The target is A-type ATP synthase subunit E from Methanococcoides burtonii.

Target sequence: MGLETVIKDIMSAAQTEVNVINADADAEVSQILDDARQTAKKIMGDRLAKAEDDIKRLRQQEISSANLEVKRAMLNARKEVLDKVYNNAIDSIVSLPGSKQEELLKAIIDENDSNGSNIYSNKDSEKLVRKLSSLEYAGNIDCIGGLTIENSDGTVRLDYTYDMILKNVNEQSLKQTSDILFG

Starting nanobody, numbered sequentially along the chain: QWQLVESGGGLVQAGGSLRLSCTASGFDFSASSLGWYRQTAGNEREWVALIAVGGRTTYADSVKGRFTISRDNAKNTVYLQMNSLKPEDTAVYYCTAKEARSIFYNVEYWGQGTPVTVSS

The two are predicted to dock like this:
Amino acid sequence: MGLETVIKDIMSAAQTEVNVINADADAEVSQILDDARQTAKKIMGDRLAKAEDDIKRLRQQEISSANLEVKRAMLNARKEVLDKVYNNAIDSIVSLPGSKQEELLKAIIDENDSNGSNIYSNKDSEKLVRKLSSLEYAGNIDCIGGLTIENSDGTVRLDYTYDMILKNVNEQSLKQTSDILFG
Amino acid sequence: QWQLVESGGGLVQAGGSLRLSCTASGFDFSASSLGWYRQTAGNEREWVALIAVGGRTTYADSVKGRFTISRDNAKNTVYLQMNSLKPEDTAVYYCTAKEARSIFYNVEYWGQGTPVTVSS
């Protein structure tokens, strides 16, 4: 057995072991890189999915806010129209001809001729109310028009002022609007 | 026949408290707005507080933060809790109820009043 053959066998076995070590290292590097690529792909996918969900949520918040603003603008426009109708109704009642004022007051007085002891009106209507009613004229009140009737001890009042009629009509209109919005 | 009966008035020292009660019958209490007024000798009745059918409360500026109006529909009773009382709160206190019979008129009911005296 020659020394040169033994040296060659040792060197060949060493080279085979180096090749196996290098192949195992290359396989491990490839697996590490593949795992890193899969992890990076998952992180990117999770980030994009979350961004998509965040965009959807923000879009819904903006749509809800815009819908509320439109609703408020529509309500404000309706309120402005109702306020104009209310003010025009006041102006119309104040501007009524004397014959129409007499007709209104007479209708109220005739309905309540037996129901009270004392009657009140504004100053402008005093002469007319004294003419139309047999009740004791007890003084002036601050109102647009109409009258109040009171029992003898002041414990019951009937408020037929135009101010109260307009207030009741206005409150009924606002209640209907509120029911549409919040029902 | 309707009724409004006030109670809880009396004499109290300044800084003290009183609770007024007003018990109602003979009309639809739960469908009425309730209020308190007060009157000193030689003056017109002054509005103090209002509680609406839905429970919303409003107050005169002179009593805000010191007076609280409340209602108990089960007992047909409205209350006025008066705290931190001052001599200028001395008056006869009247309970009132307002019922809208139609859009054309309201009926207002008034109690007999309960005197409150706040001494300095």
């Amino acid at each position: 057995m020659g020394l040169e053959t033994v040296i060659k066998d040792i060197m060949s076995a060493a080279q085979t072991e180096v090749n196996v070590i290098n192949a195992d290292a290359d396989a491990e590097v490839s697996q590490i890189l593949d795992d890193a690529r899969q992890t990076a792909k998952k992180i990117m996918g999770d980030r994009l999915a979350k961004a998509e969900d965040d965009i959807k949520r923000l879009r819904q918040q903006e749509i809800s806010s815009a819908n509320l603003e439109v609703k408020r603008a529509m309500l404000n426009a309706r309120k402005e129209v109702l306020d104009k109708v209310y003010n025009n109704a006041i102006d119309s009642i104040v501007s009524l001809p004397g014959s129409k004022q007499e007709e209104l007051l007479k209708a109220i007085i005739d309905e309540n001729d037996s129901n009270g002891s004392n009657i009140y009106s504004n100053k402008d209507s005093e002469k007319l109310v004294r003419k139309l009613s047999s009740l004791e004229y007890a003084g002036n009140i601050d109102c647009i028009g109409g009258l109040t009737i009171e029992n003898s001890d002041g414990t019951v009042r009937l408020d037929y002022t135009y101010d109260m009629i307009l207030k009741n009509v206005n409150e009924q209109s606002l209640k209907q609007t509120s029911d549409i919005l919040f029902g | 026949q309707w009724q409004l009966v006030e109670s809880g008035g009396g004499l109290v020292q300044a800084g003290g408290s009183l609770r007024l009660s007003c018990t109602a019958s003979g009309f639809d209490f739960s469908a009425s707005s309730l209020g308190w007024y007060r009157q000193t000798a030689g003056n017109e009745r002054e509005w103090v507080a209002l509680i609406a059918v839905g429970g919303r409360t409003t107050y005169a500026d002179s009593v805000k933060g010191r007076f609280t109006i409340s209602r108990d529909n089960a007992k047909n009773t409205v209350y006025l809790q008066m705290n931190s009382l001052k001599p200028e709160d001395t008056a006869v206190y009247y309970c009132t109820a307002k019922e809208a019979r139609s859009i054309f008129y309201n009926v207002e009911y008034w109690g007999q009043g309960t005197p409150v005296t706040v001494s300095s």

All structures and binding changes described here are computed predictions, not measurements.

## Variant 1: positions 104 and 108

With Phe104→Tyr and Glu108→Asn, the nanobody is predicted to bind far worse than the starting design. Both positions lie in its CDR3 loop. Originally, Phe104 only grazes the target, while Glu108 packs against target Arg157 and shares a backbone hydrogen bond with it. The variant has no reliable modelled pose, and neither mutation can be singled out. The starting sequence remains the working design.

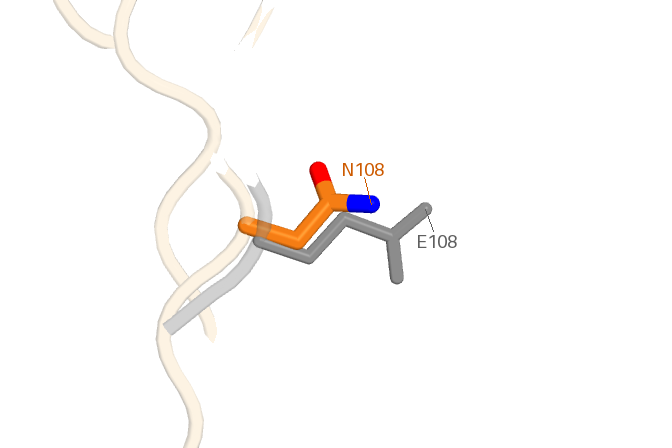
Glu108→Asn, with the old binder laid onto the new pose, the old side chain gray and the new one orange; target residues, blue in close-ups, are too distant to appear. In every panel, a dashed line is a polar contact in that particular model; some don't hold up in repeat predictions, and the text doesn't count them.

## Variant 2: positions 98 and 100

For predicted binding, Lys98→Arg with Ala100→Pro is slightly beneficial. Neither CDR3 position touches the target consistently before or after, so contacts do not explain the gain. Proline restricts the backbone and may steady the loop, though its effect cannot be separated from that of arginine. Both mutations enter the working design.

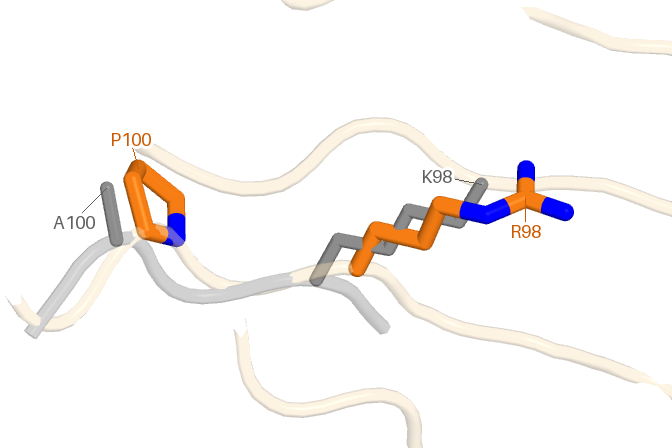
Lys98→Arg and Ala100→Pro, with no target residue near enough to draw.

## Variant 3: positions 103 and 108

Carrying Ile103→Ser and Glu108→Trp, the binder is predicted to underperform the working design by a wide margin. Ile103 had packed against target Val169 and hydrogen-bonded through its backbone to target Asn168, while Glu108 had paired with target Arg157. No dependable pose emerges for the variant. Lost hydrophobic packing or added bulk could be responsible, and both mutations are dropped.

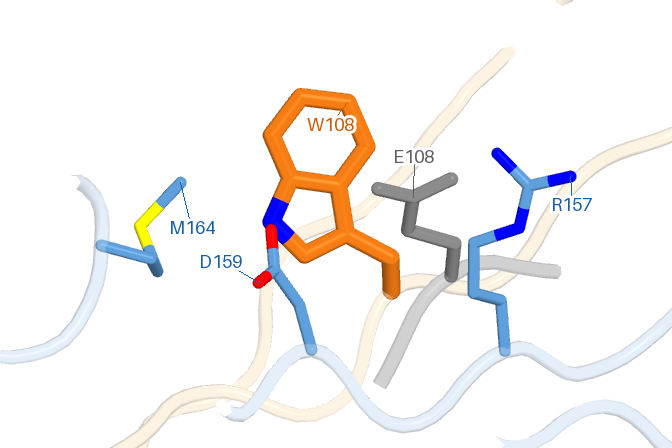
Glu108→Trp beside target Arg157, Asp159 and Met164.

## Variant 4: position 102

Versus the working design, Ser102→Asn is expected to bind about equally well. The backbone hydrogen bond from this CDR3 residue to target Asn168 fades to a light touch, and binder Tyr105 loses its packing against target Leu158. Neither contact appears essential, but the mutation offers no gain and serine stays.

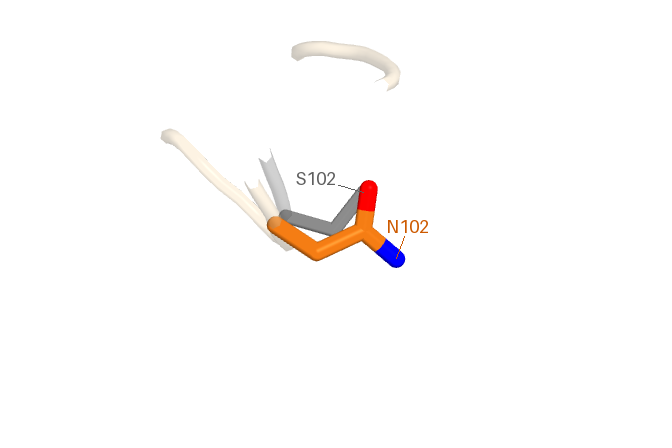
Ser102→Asn, with no target residue within drawing distance.

## Variant 5: positions 107 and 108

Given Val107→Ile and Glu108→Gln, predicted binding drops. Isoleucine rests on target Leu158 as valine did, and glutamine keeps the backbone bond to target Arg157 but no longer packs against it. Binder Arg98 gains contact with target Met164, while the links from binder Ile103 to target Asn168 and binder Tyr105 to target Leu158 disappear. Even conservative changes can apparently shift contacts along the loop. Neither is kept.

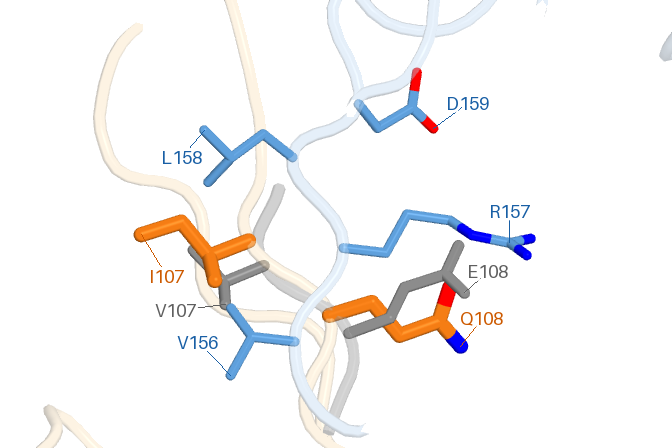
Val107→Ile and Glu108→Gln alongside target Val156, Arg157, Leu158 and Asp159.

## Variant 6: positions 103 and 106

In a word, the prediction for Ile103→His with Asn106→Met is worse. Methionine preserves the backbone bond to target Asp159 and the packing against target Met164, but its nonpolar side chain cannot replace asparagine's hydrogen bond to target Asn168. Histidine trades contacts with target Asn168 and Val169 for a hydrogen bond to target Gln172, and binder Ser102 also lets go of Asn168.

New salt bridges, from binder Arg98 to target Asp159 and binder Glu108 to target Arg157, do not compensate. This suggests that bonding to Asn168 matters, and the working design stands.

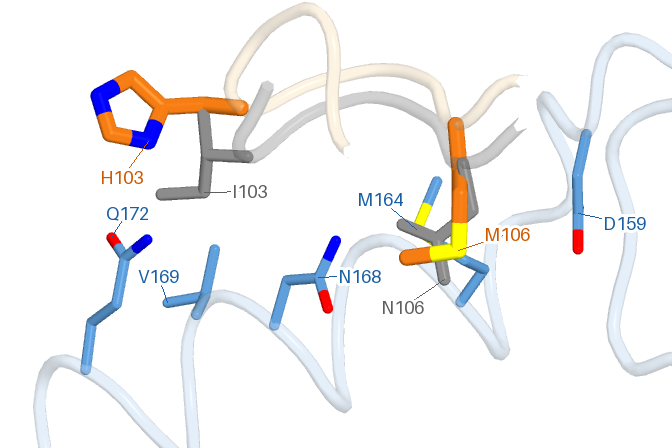
Ile103→His and Asn106→Met with target Asp159, Met164, Asn168, Val169 and Gln172.

## Variant 7: position 108

With Glu108→Gln alone, the modelled interface binds about the same. Glutamine removes a negative charge near target Asp159, and binder Arg98 gains a salt bridge there and packing against target Met164. Lost contacts with target Arg157, Leu158 and Asn168 may offset this, and the mutation is not adopted. Since variant 5 differs only by Val107→Ile, that extra bulk probably accounts for its decline.

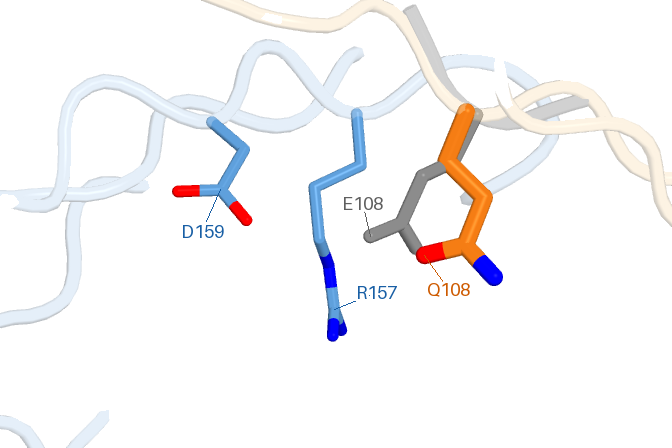
Glu108→Gln next to target Arg157 and Asp159.

## Variant 8: positions 107 and 108

For computed binding, Val107→Trp with Glu108→Asp is strongly detrimental. The binder, which had lain against target Leu158 and Arg157 at these positions, can no longer be placed with confidence. Tryptophan may be too large for valine's place, and aspartate retains the negative charge on a shorter side chain. Both are discarded.

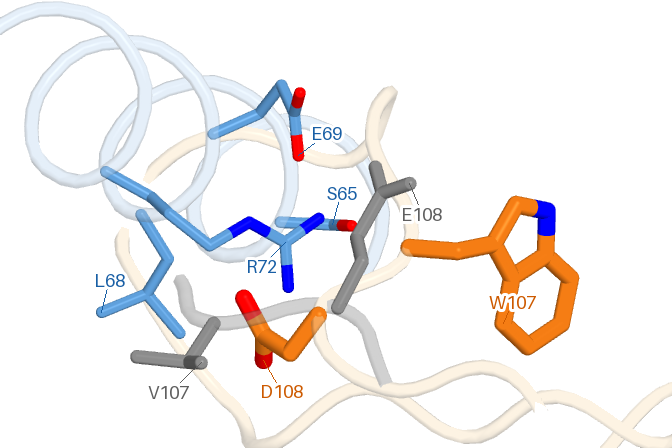
Val107→Trp and Glu108→Asp, with the old binder laid onto the new pose, near target Ser65, Leu68, Glu69 and Arg72.

## Variant 9: positions 98 and 108

With Arg98→Lys and Glu108→Gln, the binder is predicted to perform like the working design. Neither residue at 98 holds a steady target contact. Glutamine again keeps only the backbone bond to target Arg157, and binder Tyr105 slips off target Leu158. The two positive residues seem interchangeable in this setting, and nothing is carried forward.

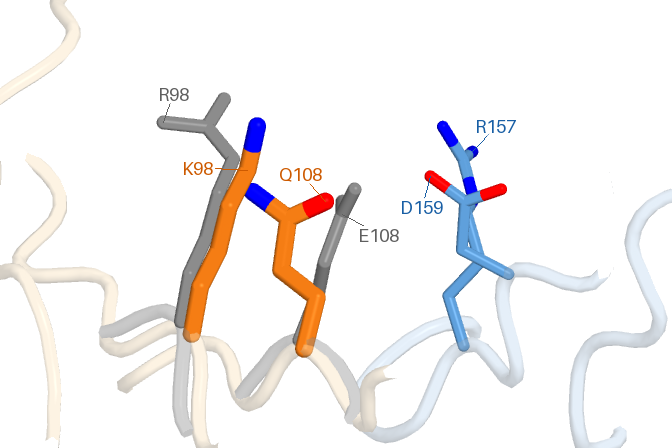
Arg98→Lys and Glu108→Gln with target Arg157 and Asp159.

## Variant 10: positions 105 and 106

Compared with the working design, Tyr105→Phe with Asn106→Ile is predicted to bind far worse. Tyr105 had rested on target Leu158 and Tyr160, and Asn106 had engaged target Asp159, Met164 and Asn168. Both mutations remove polar groups, and isoleucine adds a branch next to a hydrogen-bonded backbone. The new pose is too uncertain to show which change matters, and the pair is set aside.

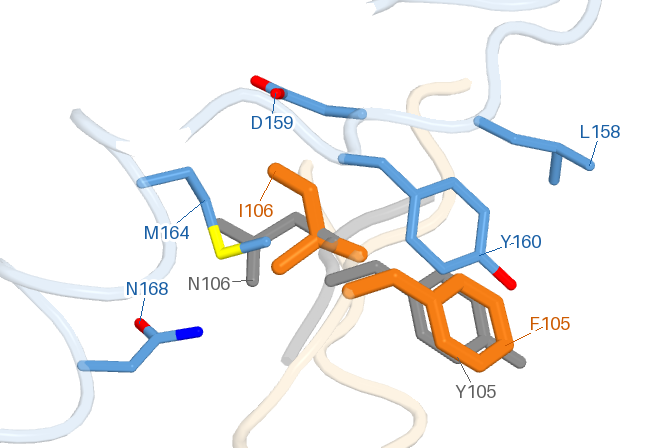
Tyr105→Phe and Asn106→Ile among target Leu158, Asp159, Tyr160, Met164 and Asn168.

## Variant 11: position 108

Given Glu108→Ile, predicted binding rises slightly. Isoleucine removes the like charge near target Asp159 while keeping both the backbone bond and the packing with target Arg157, a combination glutamine did not achieve. Its branched hydrocarbon side chain plausibly suits strand pairing and the nonpolar stem of arginine. Although binder Tyr105 loses contact with target Leu158, Ile108 joins the working design.

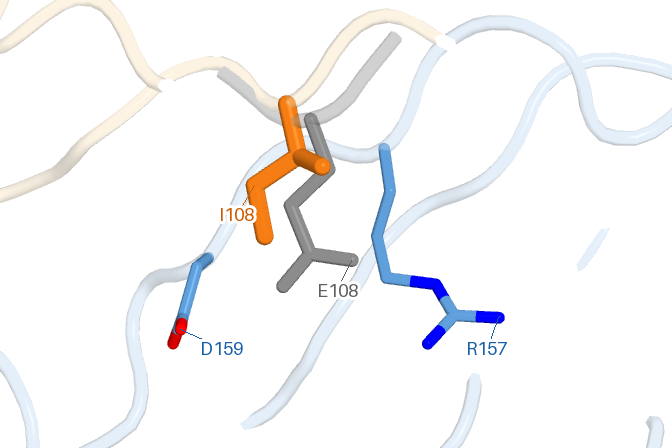
Glu108→Ile beside target Arg157 and Asp159.

## Variant 12: positions 104 and 108

For Phe104→Val with Ile108→Glu, the one-word computed verdict is worse. Valine packs against target Ile165, which phenylalanine only brushed, and binder Ile103 gains contact with target Gln172. Glutamate, however, brings a negative charge back beside target Asp159. That repulsion probably contributes, though valine may carry its own cost. Phe104 and Ile108 stay.

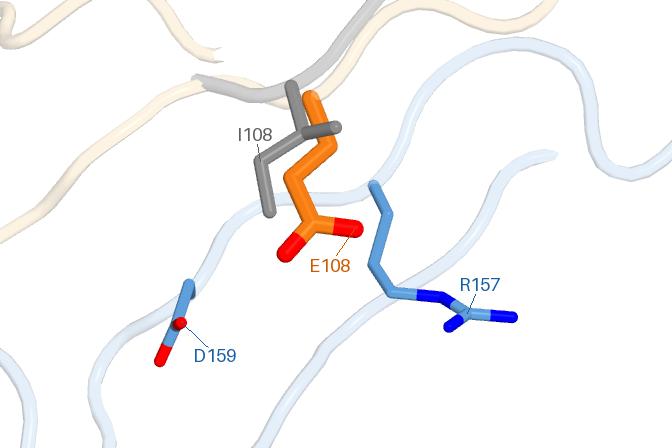
Ile108→Glu beside target Arg157 and Asp159.

## Variant 13: positions 104 and 106

For the Phe104→Ser and Asn106→Trp variant, the predicted interface is far weaker. Serine settles against target Ile165. Tryptophan retains the backbone bond to target Asp159 and the packing against target Met164, but loses the hydrogen bond to target Asn168. As with methionine, a large hydrophobic residue seems ill suited to 106, although removing the ring at 104 may also hurt. Neither mutation is retained.

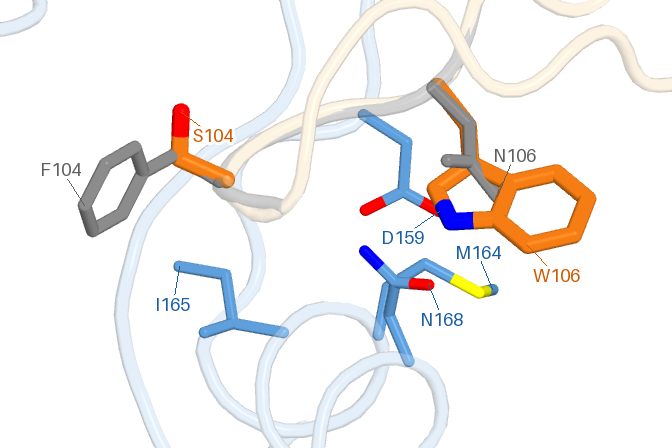
Phe104→Ser and Asn106→Trp with target Asp159, Met164, Ile165 and Asn168.

## Variant 14: positions 102 and 105

Against the working design, Ser102→Asn with Tyr105→Leu is modelled to bind about equally well. Asn102 makes a backbone hydrogen bond to target Asn168, which serine now only skims, and leucine reaches target Leu158 as well as Tyr160. Binder Phe104 gains packing against target Ile165, but contacts with target Val169 and Met164 are lost. Position 105 apparently need not be aromatic. The working design is unchanged.

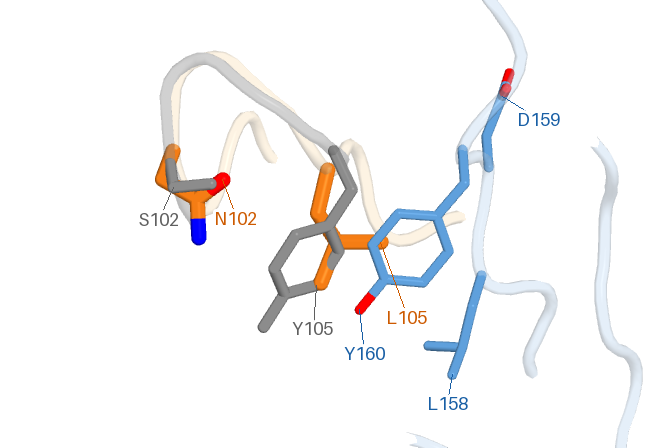
Ser102→Asn and Tyr105→Leu with target Leu158, Asp159 and Tyr160.

## Variant 15: positions 58 and 106

With Thr58→Ser and Asn106→Ser, the binder is predicted to outperform the working design. Position 58, in CDR2, has no stable target contact either way. Ser106 keeps asparagine's interactions with target Asp159, Met164 and Asn168 using a smaller side chain.

Binder Arg98 now packs against target Lys167, hydrogen-bonds to Asn168 and forms a salt bridge with Glu171, all on a target helix. Ser106 may leave room for arginine to reach them, though a role for Ser58 cannot be excluded. Both mutations are carried forward.

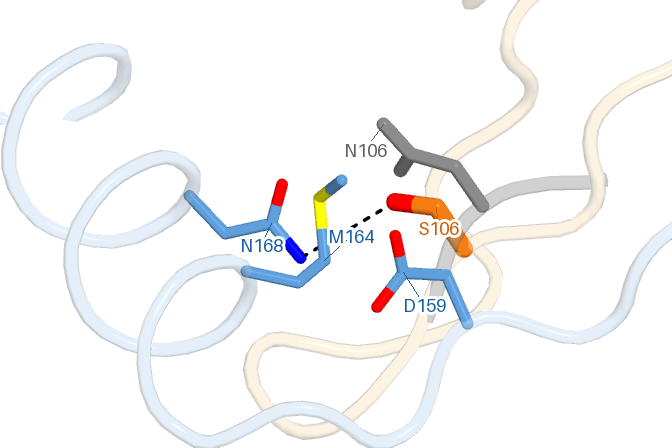
Asn106→Ser with target Asp159, Met164 and Asn168.

## Variant 16: positions 100 and 103

Given Pro100→Ser and Ile103→Asn, expected binding drops. Asn103 hydrogen-bonds to target Asn168 and Gln172, where isoleucine made only glancing contacts, while Ser100 loses proline's faint touch on Asn168. Binder Arg98 gains a salt bridge with target Asp159 but stops packing against target Met164 and Lys167. A more flexible loop may position arginine less well, outweighing the added bonds. Both mutations are left out.

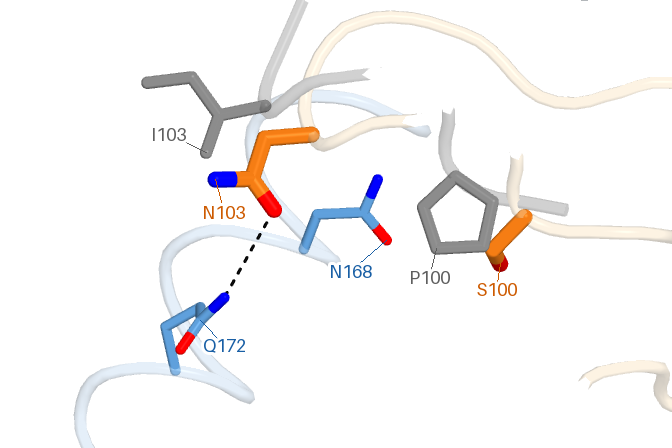
Pro100→Ser and Ile103→Asn near target Asn168 and Gln172.

## Variant 17: positions 98 and 108

Summed up in a word, the prediction for Arg98→Lys with Ile108→Glu is worse. Lysine still touches target Met164 and bridges to Asp159, but lacks arginine's contacts with target Lys167, Asn168 and Glu171. Glutamate keeps the backbone bond to target Arg157 without the packing. Binder Ser106 also loses its bond to Asn168, and binder Arg45 comes near the like-charged Arg157. Arginine at 98 may matter more once it engages the helix, although the two effects are not separated. Neither mutation is adopted.

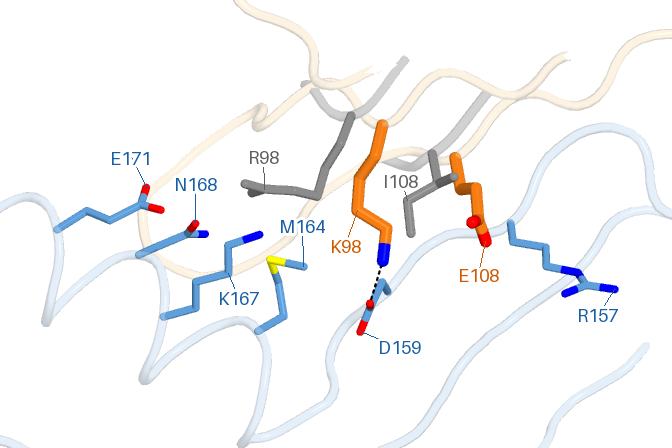
Arg98→Lys and Ile108→Glu with target Arg157, Asp159, Met164, Lys167, Asn168 and Glu171.

## What the predictions favor

The best design is variant 15, which carries Thr58→Ser, Lys98→Arg, Ala100→Pro, Asn106→Ser and Glu108→Ile. It is predicted to bind far better than the start, with moderate confidence in the modelled interface.

Final sequence: QWQLVESGGGLVQAGGSLRLSCTASGFDFSASSLGWYRQTAGNEREWVALIAVGGRTSYADSVKGRFTISRDNAKNTVYLQMNSLKPEDTAVYYCTAREPRSIFYSVIYWGQGTPVTVSS

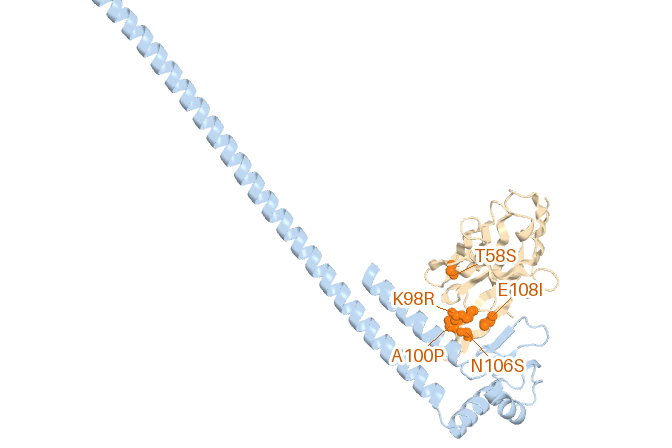
The final complex, with the target pale blue, the binder pale orange and side chains that differ from the start as orange spheres.

The predictions favor a binder that pairs with the target's strand, through backbone hydrogen bonds from binder positions 106, 108 and 110 to target Asp159, Arg157 and Thr155. Hydrophobic side chains support this pairing: binder Trp2, Tyr109 and Trp110 cover target Thr155 and Val156, binder Val107 meets target Leu158, and tyrosine or leucine at 105 meets target Tyr160. At 108, isoleucine does best, probably because it packs without carrying a charge; neutralizing the charge with glutamine brings no gain.

Against the target's helix, the predictions favor a small polar residue at 106 that bonds to target Asn168, together with arginine at 98 reaching target Glu171, perhaps steadied by binder Pro100. They argue against a negative charge at 108 and, on the less certain evidence of paired mutations, against hydrophobic residues at 106 and anything bulkier than valine at 107.